Researcher: The target is sorbitol-6-phosphate 2-dehydrogenase from Enterobacteriaceae, possibly just one domain, and the binder is an antibody Fv.

Target sequence: MMQTWLNLAGKIIIVTGGTSGIGYAIVEELLAQGANVQVVDIHAGEHNHDYQFWPTDISCAQQVNNTVAQIIQHFGRIDGLVNNAGVNFPRLW

Starting design: VH: QVQLVQSGAEVKKPGASVKVSCKASGYKFTSYNMNWVRQAPRQGLEWMGMINPKNGDTRYAQKFKDRVTMTRDTSTSTVYMELSSLRSEDTAVYYCARDLVRIPPGTIIKYWGQGTLVTVSS VL: DIVMTQTPLSLSVTPGQPASISCRSSESLQNDFGYNALYWYLHKPGQPPQLLIYLASYRASGVPDRFSGSGSGTDFTLKISRVEAEDVGVYYCMQSRSSPLTFGGGTKVEIK

How does the design sit?

Modeller: The structures and binding effects here are informed guesses from computation, not measurements. Numbering runs sequentially along each chain, and antibody residues are marked heavy or light.

Heavy CDR3 lies along a target strand, with heavy Arg102 pairing backbones with target Phe53. Light Tyr35, Tyr54, Leu55 and Tyr58 gather around target Pro55, and heavy Lys110 forms a salt bridge with target Glu46.

Researcher: Does binding go down with heavy Ser31 to Leu and heavy Val101 to Tyr?

Modeller: Yes, it is predicted to fall. Heavy Ser31 starts without a stable contact, while heavy Val101 rests on target Phe53. The variant has no reliable pose, leaving the cause unclear. The start remains the working design.

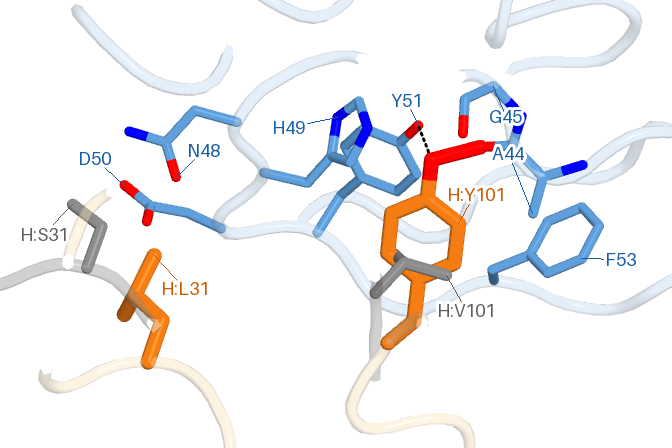
Heavy Val101 to Tyr and Ser31 to Leu, with old side chains gray, new ones orange, and target residues, including Asn48 and Phe53, blue. Throughout, dashed lines are the polar contacts of just the one model drawn; some don't hold up in repeat predictions, and the text doesn't count them.

Researcher: How is binding affected by heavy Ser31 to Phe with light Tyr35 to Ser?

Modeller: Negatively, in the prediction, so neither is kept. Light Tyr35 lies against target Pro55 and hydrogen-bonds to its backbone. Serine may be too small for that job, but the variant cannot be placed confidently, and either replacement could be responsible.

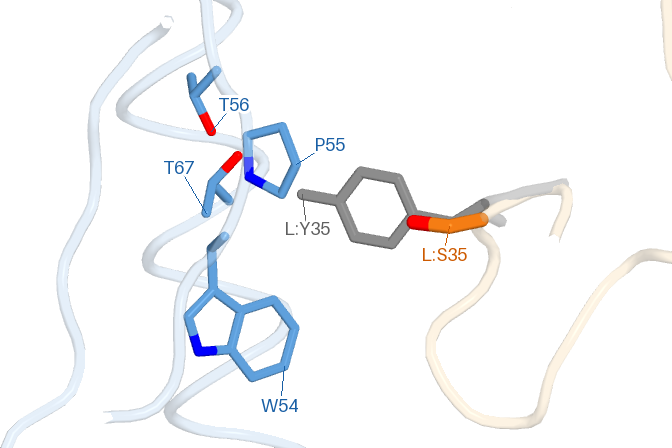
Light Tyr35 to Ser, overlaid on the earlier pose, with target Trp54 and Pro55.

Researcher: What happens with heavy Tyr32 to Leu and heavy Arg102 to Lys?

Modeller: Predicted binding goes up, and both enter the working design. Heavy position 32 loses its hydrogen bond to the target His49 backbone. Heavy Lys102 preserves the backbone pairing and adds a salt bridge to target Asp50. That may outweigh the loss, though this step cannot separate the replacements.

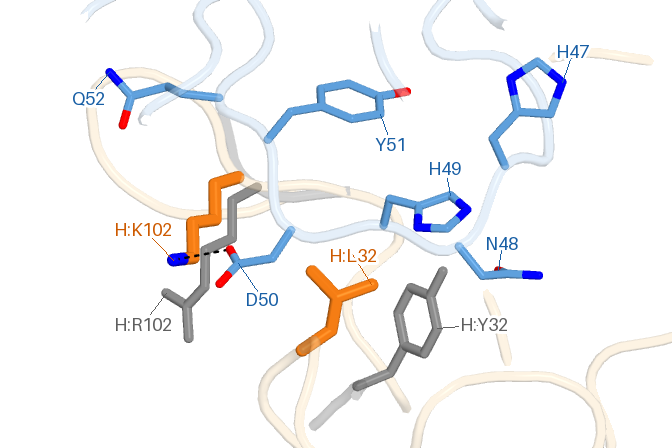
Heavy Arg102 to Lys and Tyr32 to Leu, with target His49 and Asp50.

Researcher: Does light Tyr58 to Trp outperform the working design?

Modeller: No, they are expected to bind alike, so tyrosine stays. Tryptophan trades a hydrogen bond to the target Pro55 backbone for broader packing across target Ile42, Pro55 and Thr56, while heavy Ser31 meets target His49. The exchange seems roughly even.

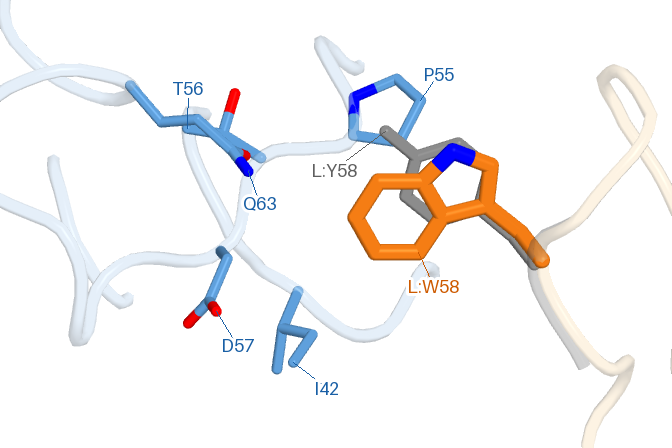
Light Tyr58 to Trp, with target Ile42, Pro55 and Thr56.

Researcher: Does binding drop after heavy Pro104 to Glu and light Ser61 to Ala?

Modeller: Yes, modelled binding drops, and both are discarded. Heavy Pro104 sits against target Trp54, whereas glutamate only grazes that strand. Light Ala61 gains packing with target Glu46, and light Tyr58 with target Ile42. A flexible, charged side chain may be a poor substitute for proline beside an aromatic ring.

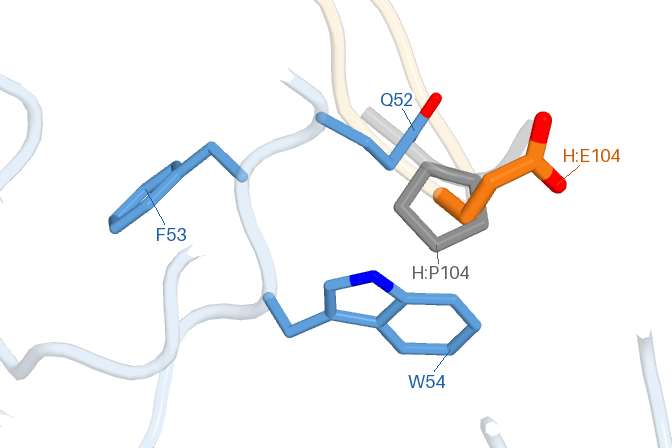
Heavy Pro104 to Glu, with target Gln52, Phe53 and Trp54.

Researcher: How do heavy Pro104 to Arg and light Tyr54 to Phe affect binding?

Modeller: Very negatively, by the prediction, so neither stays. No dependable pose emerges. Phenylalanine lacks the hydroxyl with which light Tyr54 presumably bonds to the backbone of target Ile42 and Ala44, but losing the proline could also matter.

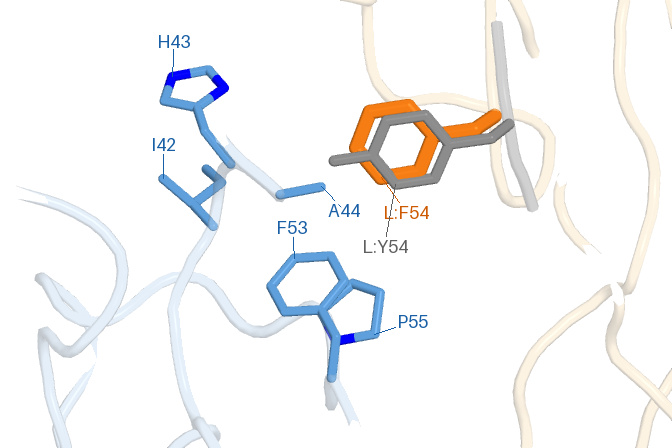
Light Tyr54 to Phe, overlaid on the earlier pose, with target Ile42 and Ala44.

Researcher: What happens to binding with heavy Ser31 to Asn?

Modeller: It is predicted to rise sharply, and asparagine joins the working design. Serine only brushes target Asn48 and Asp50. Asparagine hydrogen-bonds to the target Asn48 backbone and settles against His49 and Asp50, while heavy Lys54 gains a salt bridge to that aspartate. This replacement earns the credit alone, probably because its longer, polar side chain reaches the loop's backbone.

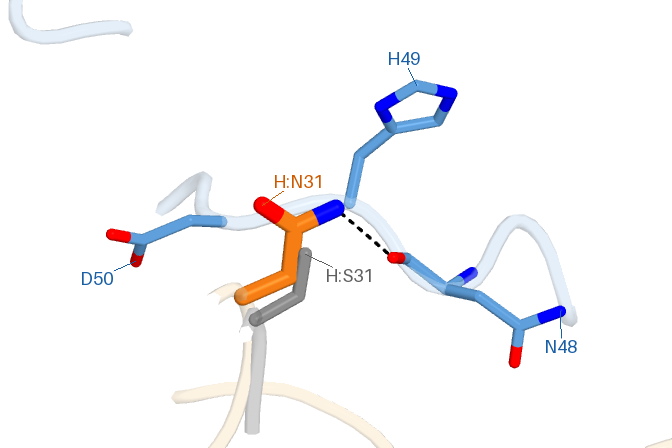
Heavy Ser31 to Asn, with target Asn48, His49 and Asp50.

Researcher: Does heavy Asp99 to Glu with light Tyr35 to Trp beat the working design?

Modeller: Yes, its computed binding is better, and both carry forward. Neither acid at heavy position 99 holds a lasting contact. Light Trp35 gives up tyrosine's hydrogen bond but covers target Trp54 as well as Pro55, while heavy Lys102 loses its salt bridge. The wider ring plausibly helps, although its effect is not isolated.

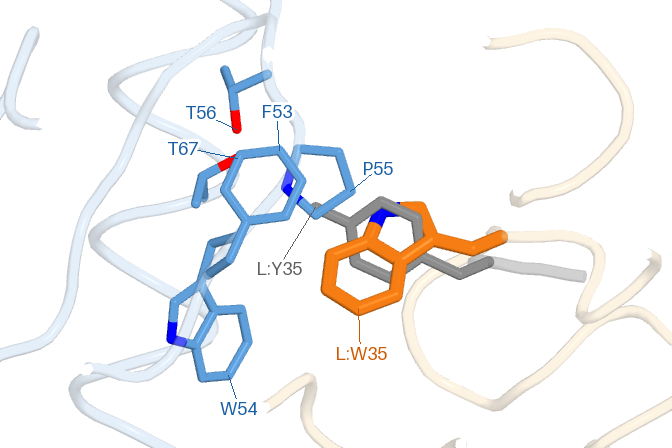
Light Tyr35 to Trp, with target Trp54 and Pro55.

Researcher: Does light Asp32 to Ser weaken binding?

Modeller: No, predicted binding stays level, and aspartate remains. It has no persistent target contact, and serine only skims target Gln70, so this position appears peripheral.

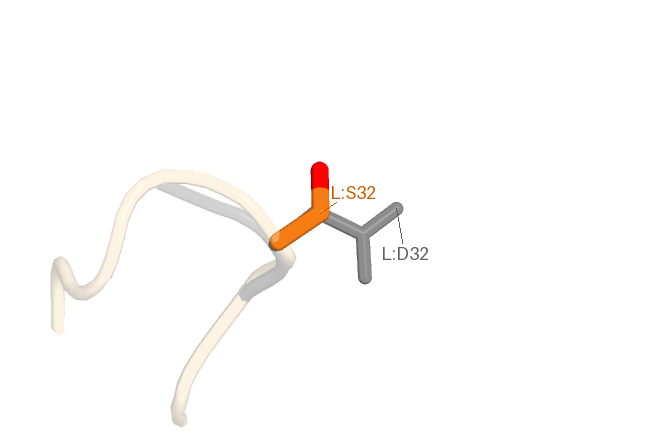
Light Asp32 to Ser, with no target residue near enough to draw.

Researcher: How is binding affected by heavy Pro104 to Phe and light Ser61 to Tyr?

Modeller: Hardly at all in the prediction, so neither is adopted. Heavy position 104 exchanges target Gln52 and Trp54 for His74, while light position 61 stays against target Glu46. Heavy Ile103 shifts from target Phe53 to Pro55, which light Tyr58 releases. The packing seems to be redistributed without a net gain.

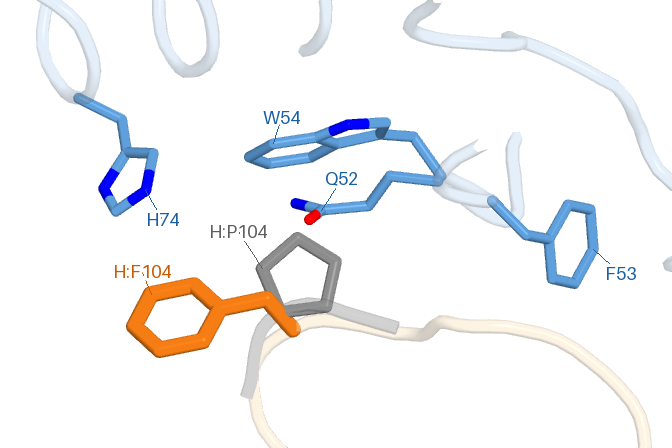
Heavy Pro104 to Phe, with target Gln52, Trp54 and His74.

Researcher: What happens with heavy Tyr111 to Gln and light Tyr54 to Phe?

Modeller: Binding is expected to fall steeply, and the working design stands. Heavy Tyr111 hydrogen-bonds to target Glu46, while glutamine finds no stable partner. Light Phe54 leans on target Phe53 but lacks tyrosine's bond to the target Ala44 backbone. Both replacements remove polar links to the same loop, so either could account for the decline.

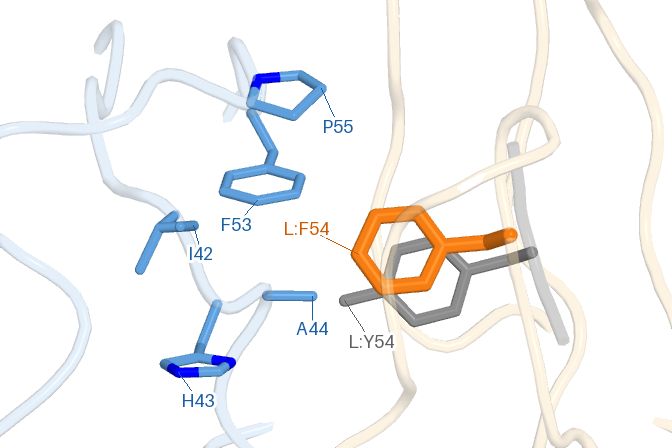
Light Tyr54 to Phe, with target Ala44 and Phe53.

Researcher: Does heavy Ile103 to Met outperform the working design?

Modeller: No, they are predicted to perform alike, and isoleucine stays. Methionine keeps the contact with target Phe53 and reaches Pro55. Light Trp35 gains a hydrogen bond to that proline's backbone, but light Tyr58 loses its packing there, so the changes may cancel.

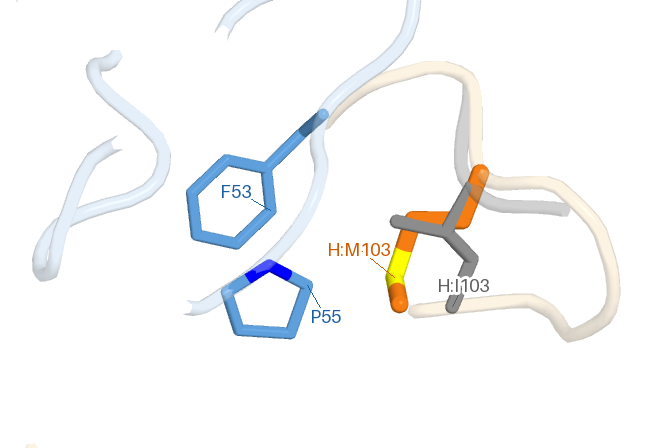
Heavy Ile103 to Met, with target Phe53 and Pro55.

Researcher: Does binding go down after heavy Arg98 to His and light Leu55 to Gly?

Modeller: Yes, the predicted loss is large, and both are dropped. Heavy Arg98 hydrogen-bonds to target Asn48, which the shorter histidine scarcely reaches. Glycine removes the side chain that light Leu55 lays against target Pro55. Heavy Asn31 also loses its backbone bond and heavy Lys54 its salt bridge, and fresh packing along the target loop apparently cannot compensate.

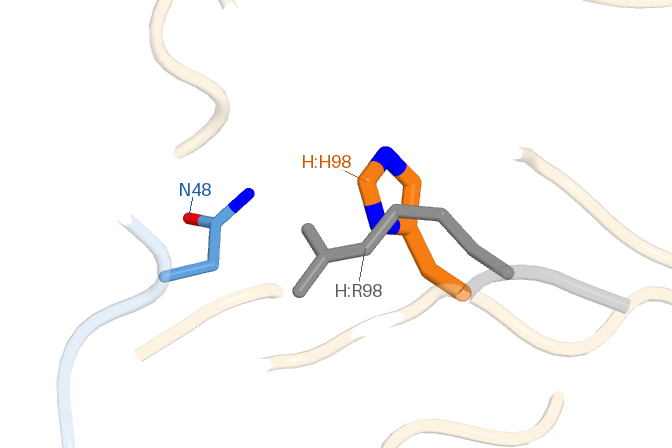
Heavy Arg98 to His, with target Asn48.

Researcher: How do heavy Pro104 to Asp and light Tyr54 to Leu affect binding?

Modeller: The computed effect is strongly negative, so neither is retained. The step removes both the proline resting on target Gln52 and Trp54 and the tyrosine bonded to target Ala44. Without a trustworthy pose, what the new side chains do is unknown.

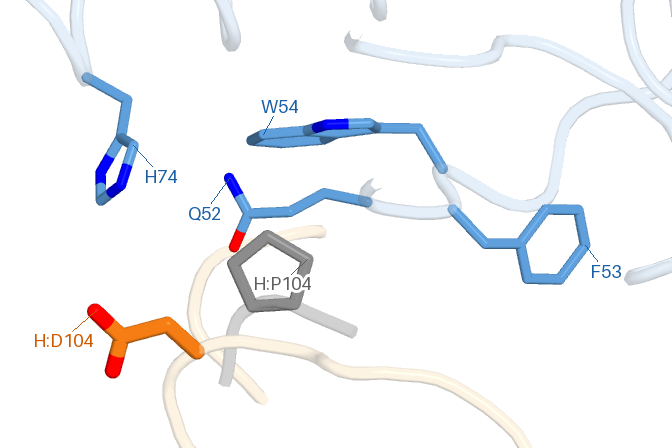
Heavy Pro104 to Asp, overlaid on the earlier pose, with target Gln52 and Trp54.

Researcher: What happens with heavy Val101 to Met and light Trp35 to Ile?

Modeller: Modelled binding falls a long way, and both are set aside. Heavy Met101 adds target Ala44 and Gly45 to valine's contacts with Tyr51 and Phe53. Light Ile35 holds target Pro55 but loses Trp54. Packing around target Asp50 also thins, although heavy Lys102 regains its salt bridge. Lost aromatic coverage or crowding by methionine could be responsible.

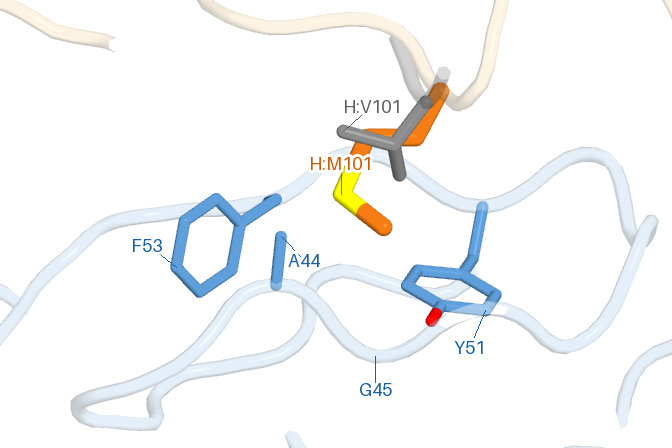
Heavy Val101 to Met, with target Ala44, Gly45, Tyr51 and Phe53.

Researcher: Does heavy Lys110 to Thr with light Tyr58 to Val improve on the working design?

Modeller: No, expected binding is about equal, so neither is kept. Threonine loses the salt bridge to target Glu46, and valine leaves target Ile42 and Pro55, merely grazing His43. Light Trp35 also slips off target Trp54. Some packing appears elsewhere, but the contacts do not really explain this tolerance.

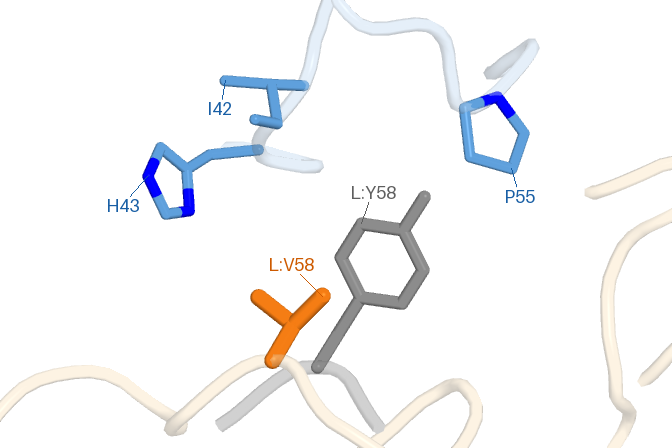
Light Tyr58 to Val, with target Ile42, His43 and Pro55.

Researcher: Which design is best overall?

Modeller: The one carrying heavy Ser31 to Asn, Tyr32 to Leu, Asp99 to Glu and Arg102 to Lys, plus light Tyr35 to Trp. It is predicted to bind far better than the start, with a confidently modelled interface.

Final design: VH: QVQLVQSGAEVKKPGASVKVSCKASGYKFTNLNMNWVRQAPRQGLEWMGMINPKNGDTRYAQKFKDRVTMTRDTSTSTVYMELSSLRSEDTAVYYCARELVKIPPGTIIKYWGQGTLVTVSS VL: DIVMTQTPLSLSVTPGQPASISCRSSESLQNDFGWNALYWYLHKPGQPPQLLIYLASYRASGVPDRFSGSGSGTDFTLKISRVEAEDVGVYYCMQSRSSPLTFGGGTKVEIK

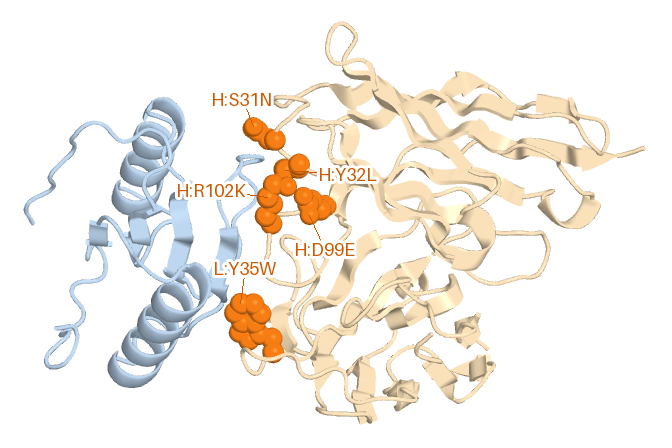
The final complex, with the target pale blue, the binder pale orange, and side chains that differ from the start as orange spheres.

Researcher: What does this target want from a binder?

Modeller: The predictions favor polar partners for the target loop from Ile42 to Tyr51. The clearest case is heavy Asn31, bonded to the target Asn48 backbone. Around it, heavy Lys54 pairs with target Asp50, heavy Arg98 with target Asn48, and heavy Tyr111 with target Glu46. Light Tyr54 holds the target Ala44 backbone, and every variant lacking it fares far worse, though each carries another replacement.

Along the target strand from Gln52 to Pro55, they favor backbone pairing through heavy position 102 and nonpolar cover: compact heavy Val101 and Pro104, hydrophobic heavy Ile103 and light Leu55, and aromatic light Phe33 and Trp35. Light positions 32 and 58 and heavy positions 103 and 110 tolerate the alternatives tried.

They argue against bulky hydrophobic residues at heavy 31, larger ones at heavy 101, charge at heavy 104, losing the ring at light 35 or the hydroxyl at light 54, and shortening heavy Arg98, heavy Tyr111 or light Leu55. All of these cautions come from paired replacements, so each remains an inference.